# Editing a nanobody against a MADS-box protein

The target is a MADS-box domain-containing protein from the fungal family Aspergillaceae, and the sequence here may be just one domain of it. The site combines strands, a neighbouring loop and the start of a helix.

Target sequence: MAAKRSPIGRRRSNSPRSIRQQQTRRRNSLLRKSFEYCRECDADVFMMIRLRHNGQIVFFNSDSQWPLSREQLASHYPKPQEITWNELAAKYSSPKICDKSHKEK

Starting nanobody: EVQLVESGGGLVQPGGSLRLSCAASGRTSSILVMAWYRQAPGKGRELVAGIILDWGSYYADSVKGRFTISRDNAKNTLYLQMNSLRPEDTAVYYCAAILNVPGVIFAFDLRSYDYWGQGTLVTVSS

Modelled complex:
């Protein structure tokens, strides 16, 4: 079933097949947005994704000169900006920003 | 254009240790990933461990905590330290490499690897 053509009544389940389908859809969406960003903003992206339940590794790379090694980044100019997990968690977990994400939960 | 040569295999008792080496030559600056695969008799090749540049490593669940992958960039050599060996670790161990090219790569898919060594046999006898 093409889920986007029949949105009414479809329910998610916690079966292994349903979980794998959700993982694939979310991964494909992430890859698409990463690719679009590279094309639209003249940027390079490298991602490495580990699925913790089975240890599978997938990665995407936009260019053969990317990513830089750790050694190369240490001498890179301008100095790389770092954005941490904690910074992202604070930004997207604020109740004042999105009250719907916290109601009834 | 990249050649990989493994060494260090042999016969070892259960619980023992071995260190495998893989010497890379040729256009090694184009290599993004180096990895170890293994193939037991009558089975397909399976990932053991991989390493991407100097950023990090990944392991199959069956070897986590027992095996350590490392890379010496000055010598263009990949290592696999194998501790607490079990009879089920008996296999031919292959070194493999992925070139740095654009695209999506599935690290546990052997078809993603561009170059392979000839293999080194590890036998863990009970």
């Amino acid at each position: 079933m093409a889920a986007k053509r029949s949105p009414i009544g479809r329910r998610r389940s916690n079966s292994p097949r349903s979980i794998r389908q959700q993982q694939t859809r979310r991964r494909n969406s992430l890859l698409r947005k990463s690719f679009e960003y590279c094309r639209e903003c003249d940027a390079d992206v490298f991602m490495m994704i580990r699925l913790r339940h089975n240890g599978q590794i997938v990665f995407f790379n936009s260019d053969s000169q990317w990513p830089l090694s750790r050694e190369q980044l240490a001498s890179h100019y301008p100095k790389p900006q770092e954005i941490t997990w904690n910074e992202l968690a604070a930004k997207y977990s604020s109740p004042k920003i999105c009250d719907k994400s916290h109601k009834e939960k | 254009e990249v050649q990989l040569v493994e060494s260090g295999g042999g016969l070892v008792q259960p619980g023992g240790s071995l260190r495998l080496s893989c010497a890379a030559s040729g256009r090694t600056s184009s290599i993004l990933v180096m990895a170890w695969y293994r193939q037991a008799p009558g089975k397909g090749r399976e990932l053991v461990a991989g390493i991407i540049l100097d950023w990090g490593s990944y392991y199959a669940d069956s070897v986590k905590g027992r095996f350590t992958i490392s890379r010496d960039n000055a010598k263009n050599t990949l290592y696999l330290q194998m501790n607490s060996l079990r009879p089920e670790d008996t296999a031919v161990y292959y070194c493999a490499a992925i070139l740095n090219v654009p695209g999506v790569i599935f690290a546990f898919d052997l078809r993603s690897y561009d170059y392979w060594g000839q293999g080194t046999l590890v036998t863990v006898s009970s």

All structures and binding effects here are computed predictions, with no experimental measurement behind them. Numbering runs sequentially along each chain, without an antibody scheme.

The nanobody's CDR3 loop pairs backbone to backbone with target I57, F59 and N61. CDR2 reaches the target's stretch from L68 to L73, and CDR1 meets its F59. Each design edits the template, the best variant so far, beginning with the starting nanobody. Edited residues always belong to the binder.

## I105L and F108H

What do I105L and F108H do in CDR3? They bring a predicted gain and give us a new template. L105 keeps isoleucine's backbone hydrogen bond and packing with target F59. F108 lies against target Q56 and I57, while H108 rests mainly on Q56. Histidine may suit that polar neighbour, but this design cannot separate the edits.

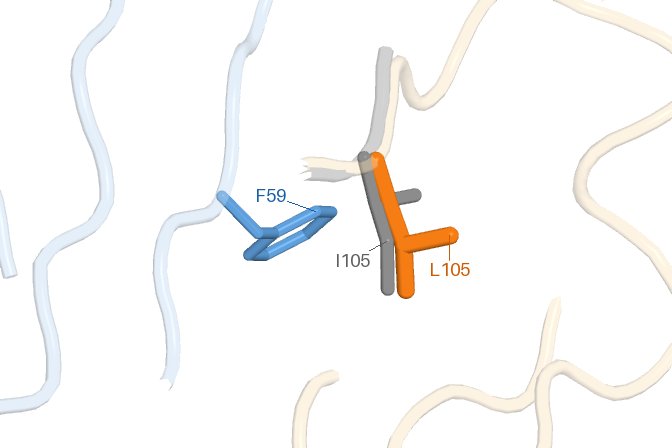
I105L beside target F59, with the old side chain gray, the new one orange and target residues blue. The close-ups each come from a single predicted structure, whose polar contacts are dashed; the description keeps to bonds found in a majority of the models.

## L32I and H108A

How does L32I fare with H108A? The predicted loss is large. In the template, L32 grazes target F46 and P67, and H108 meets target Q56. The edited binder cannot be placed reliably, leaving the cause open.

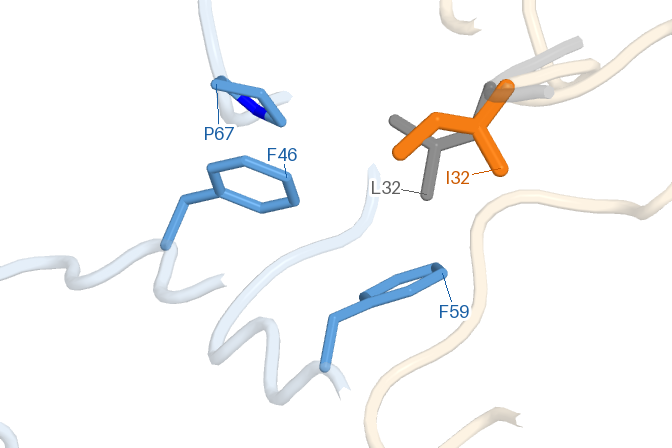
L32I near target F46, F59 and P67.

## L53M and F106Y

What about L53M with F106Y? Predicted binding is essentially unchanged, so the template stays. M53 settles against target P67 and S69, which leucine only skims, and either ring at 106 contacts target V58. Closer contact need not mean improvement.

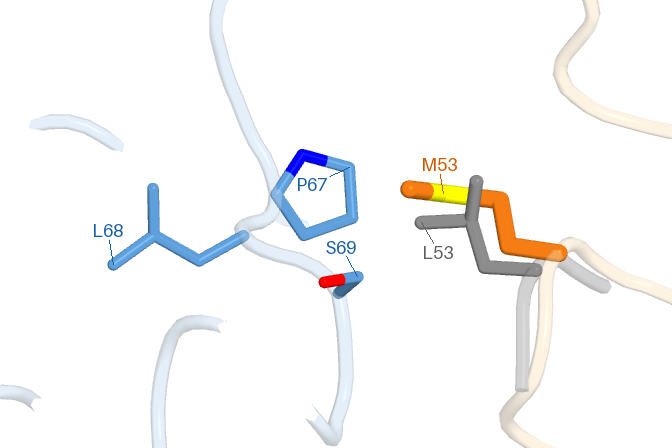
L53M beside target P67, L68 and S69.

## V33M

Does V33M suit CDR1? It gives a predicted loss. Both side chains touch target F59, so the longer methionine finds no new partner. The contacts do not explain the drop.

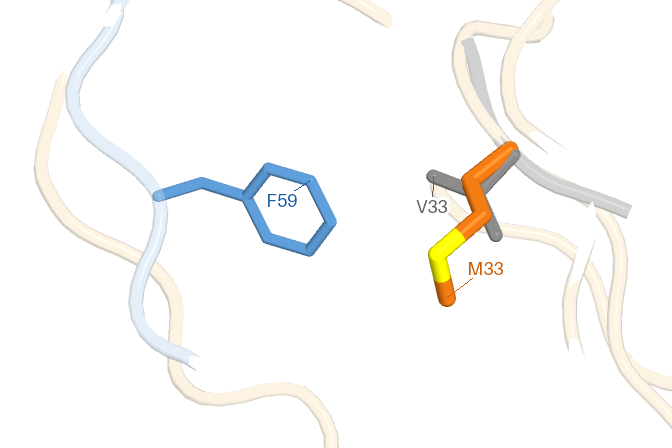
V33M next to target F59.

## L53V

What follows from L53V? A large predicted loss. Valine contacts target S69, which leucine only brushes, but binder D54 and W55 lose hydrogen bonds to target E71 and R70, respectively. Branching close to the backbone may shift these CDR2 neighbours.

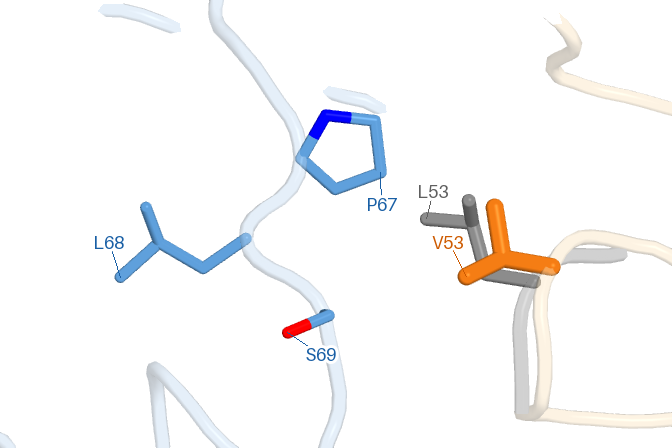
L53V alongside target P67, L68 and S69.

## G103Y

How does G103Y affect CDR3? Predicted binding suffers a large loss. G103 makes a backbone hydrogen bond with target N61, and the tyrosine variant yields no trustworthy complex. The loop may need glycine's small size or flexibility.

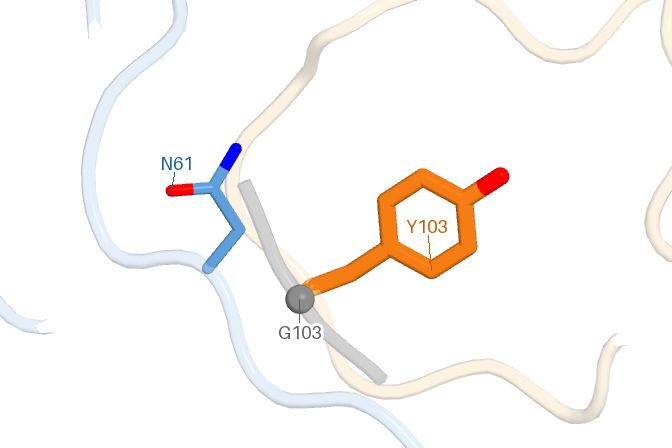
G103Y beside target N61.

## G103Q and A107Y

And G103Q together with A107Y? This is a large predicted loss too. Q103 retains the bond to target N61, but Y107 gives up alanine's backbone bond and close packing with target I57. A bulky ring may disrupt the strand pairing, though G103Q could also contribute.

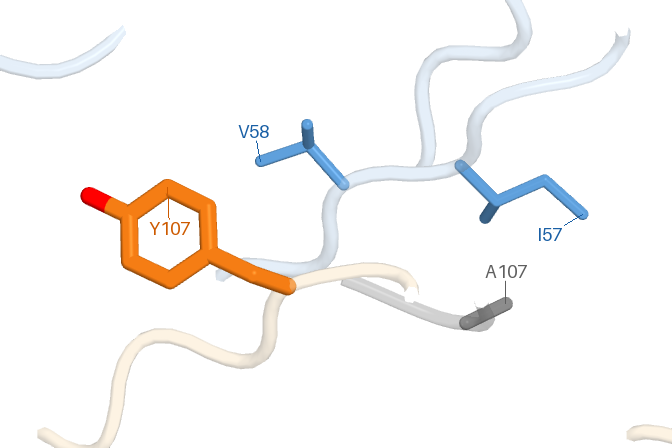
A107Y near target I57 and V58, with the old binder laid onto the new pose.

## I52Q and P102K

What happens with I52Q and P102K? The pair produces a large predicted loss. In the template, I52 contacts target F46 and F59, and P102 sits against target S62 and D63. The new binding mode is uncertain, but a polar group among aromatics and a loop without its rigid proline are both plausible costs.

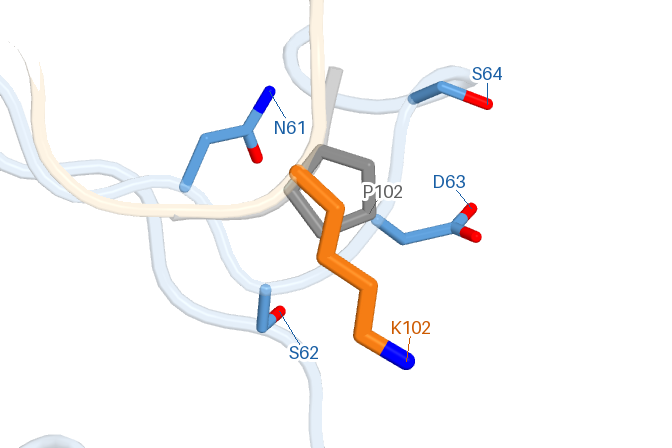
P102K by target N61, S62, D63 and S64.

## P102E

What does P102E do alone? It causes a predicted loss. Glutamate keeps proline's contacts with target S62 and D63 but brings a negative charge close to that aspartate. Repulsion, added flexibility or both may be responsible.

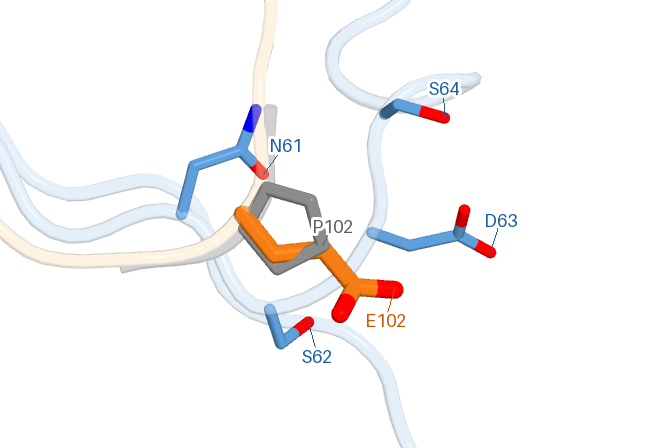
P102E by target N61, S62, D63 and S64.

## Y58K

How does CDR2 respond to Y58K? With a large predicted loss. Y58 lies against target M48 and I57, a hydrophobic surface that probably suits a ring better than a charge. The lysine variant has no dependable placement to inspect.

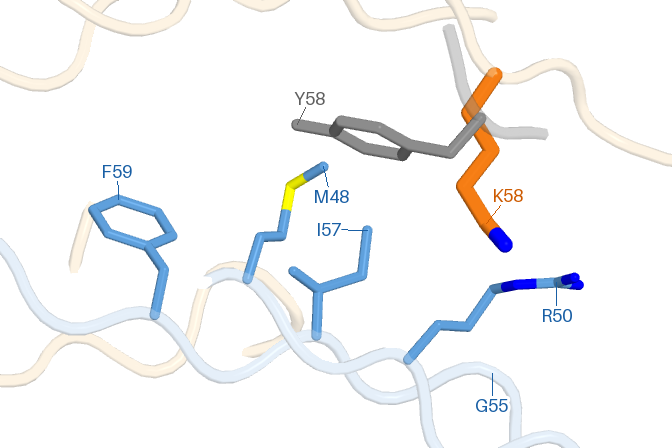
Y58K among target M48, R50, I57 and F59.

## V33Y and D54H

Where do V33Y and D54H lead? To a large predicted loss. Y33 contacts target F59, as valine does. H54 stays against target S69 but lacks aspartate's hydrogen bonds to the backbone of target R70 and E71. Aspartate is well suited to capping the start of a helix, making D54H the likelier cause, although it is not isolated.

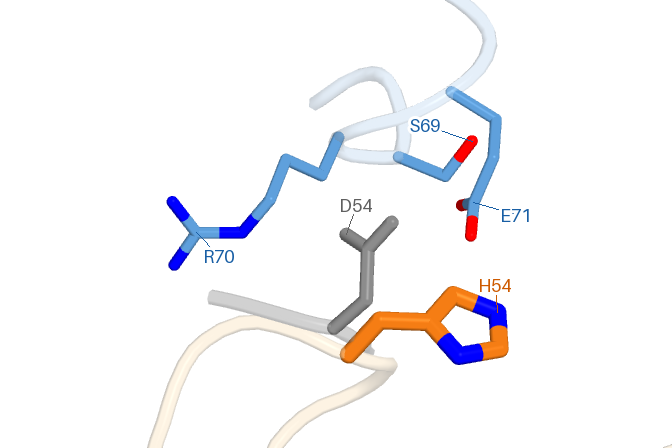
D54H at target S69, R70 and E71.

## L105I

What if L105I restores the starting residue? The result is a predicted gain, and this design becomes the template. Both isomers bond to and lie against target F59, but binder V104 now reaches target L31. Isoleucine's preference for strands may help position the loop. Only F108H now differs from the start, pointing to it as the source of the earlier gain.

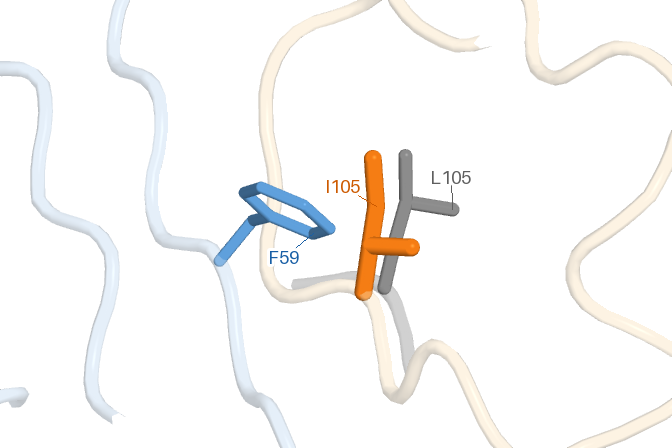
L105I next to target F59.

## W55S and N100D

How do W55S and N100D perform? They incur a large predicted loss. In the template, W55 hydrogen-bonds to target L68 and R70 and covers S69, R70 and L73. Binder N100 bonds to target N61 and the backbone of S64 and W66. Serine removes the broad ring and aspartate the amide donor, but without a credible complex, either could be to blame.

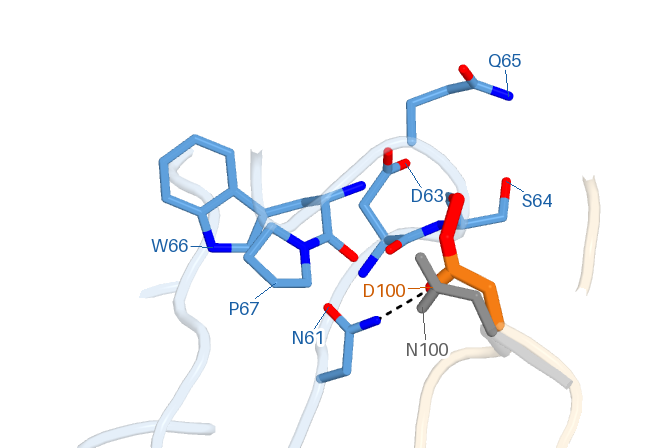
N100D amid target N61, D63, S64 and W66.

## Y58F and F106Y

Do the hydroxyl changes Y58F and F106Y matter? Together they give a predicted loss. F58 keeps target I57 but loses M48. Y106 still meets target V58, while binder V104 leaves target L31. Either lapse in packing might account for it.

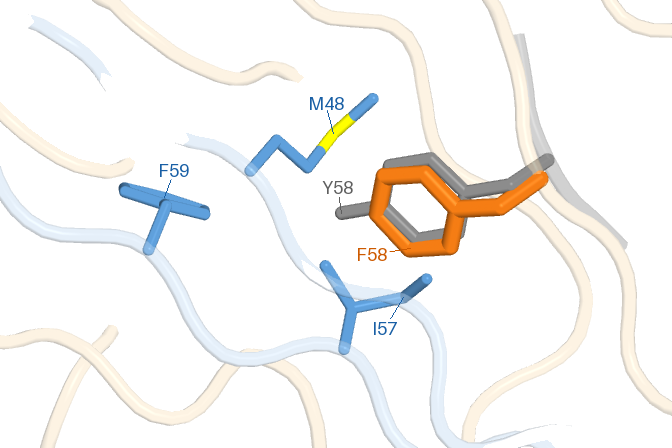
Y58F beside target M48, I57 and F59.

## L53Y and Y58S

What comes of L53Y plus Y58S? A large loss is predicted. Y53 gains firmer contact with target P67, but S58 loses target M48 and only skims R50 and I57. Binder D54 also drops its bond to target E71. The missing ring and a disturbed CDR2 may both matter.

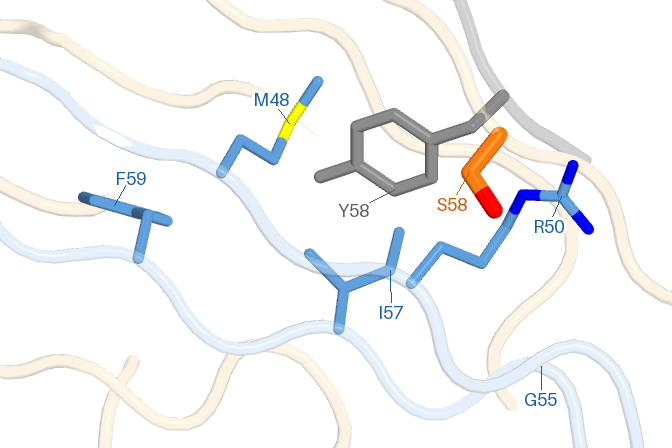
Y58S among target M48, R50, I57 and F59.

## Y58K and V101A

Does Y58K behave differently alongside V101A? The predicted loss is again large. V101 has only glancing contact with target N61 and S64, and the edited complex is too uncertain to read. Y58K alone behaves similarly in the earlier template, so we learn little about alanine.

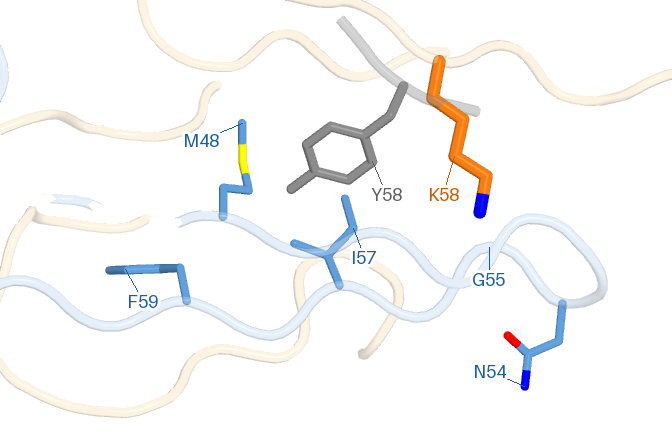
Y58K near target M48, N54, I57 and F59.

## L32G and V104I

What is the effect of L32G with V104I? It is a large predicted loss. G32 loses leucine's contact with target P67, and position 104 trades target L31 for F60. Despite some new contacts elsewhere, binder D54 loses its bond to target E71 and binder Y58 leaves target M48, suggesting a wider shift.

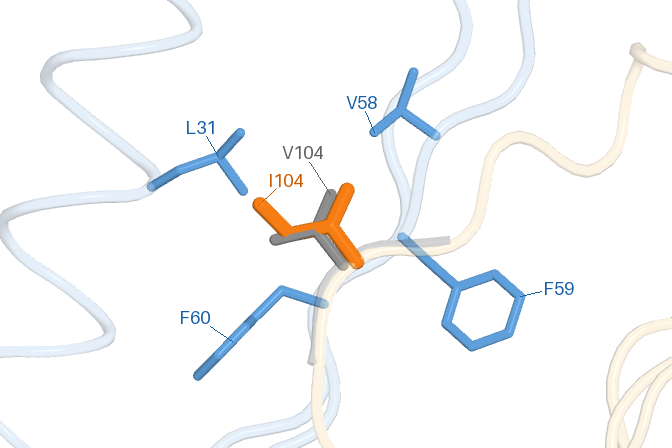
V104I with target L31, V58, F59 and F60.

## V33T and L53V

How does V33T combine with L53V? The design shows a predicted loss. T33 keeps contact with target F59, and V53 meets target P67 and S69. The same CDR2 hydrogen bonds vanish as with L53V alone, supporting the idea that valine displaces its neighbours.

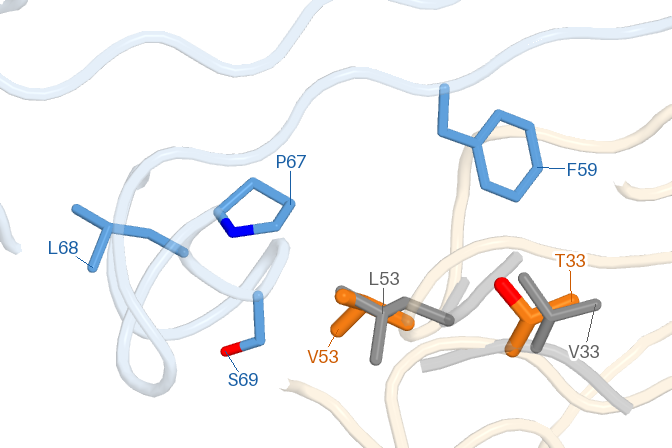
L53V and V33T near target F59, P67, L68 and S69.

## V33W and I52F

What do V33W and I52F do together? They deliver a predicted gain, and both enter the template. W33 keeps target F59 and adds M48 and I57, while F52 keeps target F46 and F59 and adds M48 and P67. Binder H108 also gains a hydrogen bond to the backbone of target I57. The rings appear to cover the hydrophobic face more fully, though neither can be credited alone.

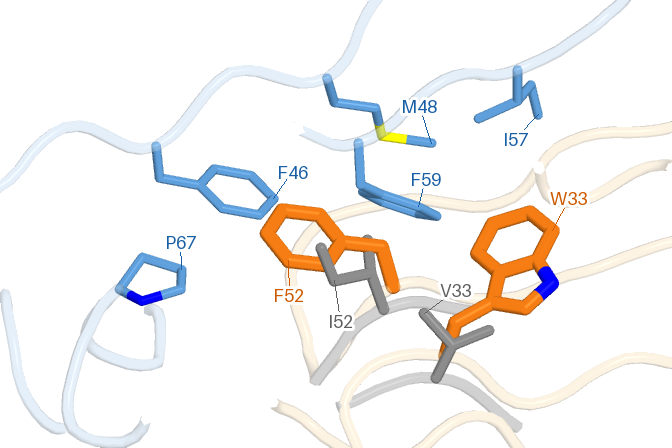
I52F and V33W against target F46, M48, I57, F59 and P67.

## V33W, I52F and F108H together

The best design in the series carries V33W, I52F and F108H. It shows a large predicted gain over the start, with a confidently modelled interface.

Final nanobody: EVQLVESGGGLVQPGGSLRLSCAASGRTSSILWMAWYRQAPGKGRELVAGIFLDWGSYYADSVKGRFTISRDNAKNTLYLQMNSLRPEDTAVYYCAAILNVPGVIFAHDLRSYDYWGQGTLVTVSS

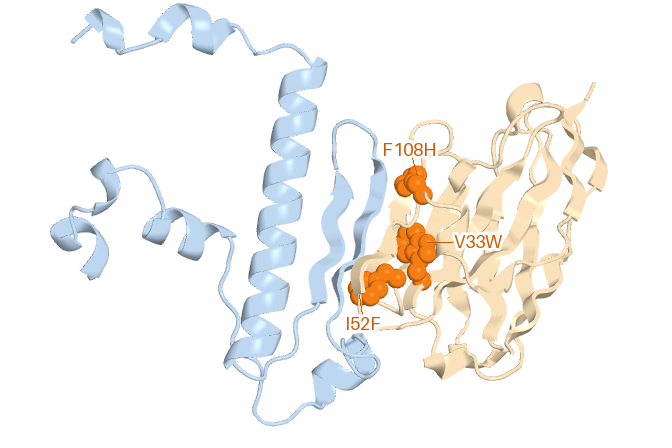
The final complex, with the target pale blue, the binder pale orange and the side chains of V33W, I52F and F108H as orange spheres.

## What this target wants

The predictions favor aromatic cover over the target's F46, M48, I57 and F59, supplied by the binder's W33 and F52 as a pair, alongside Y58. Length alone, as in V33M, does not help, and every design replacing Y58 fares worse.

In CDR3, they favor backbone pairing through G103, I105 and A107, with small residues at 103 and 107 and isoleucine over leucine at 105. Histidine is preferred to phenylalanine at 108. Along the target's loop and helix, the favored designs keep the binder's N100 amide, P102 ring, D54 carboxylate and broad W55, although much of that evidence comes from paired edits.

The predictions argue against lysine at binder position 58, glutamate at 102, bulk at 103 and valine at 53, and against extra packing that costs CDR2 its hydrogen bonds.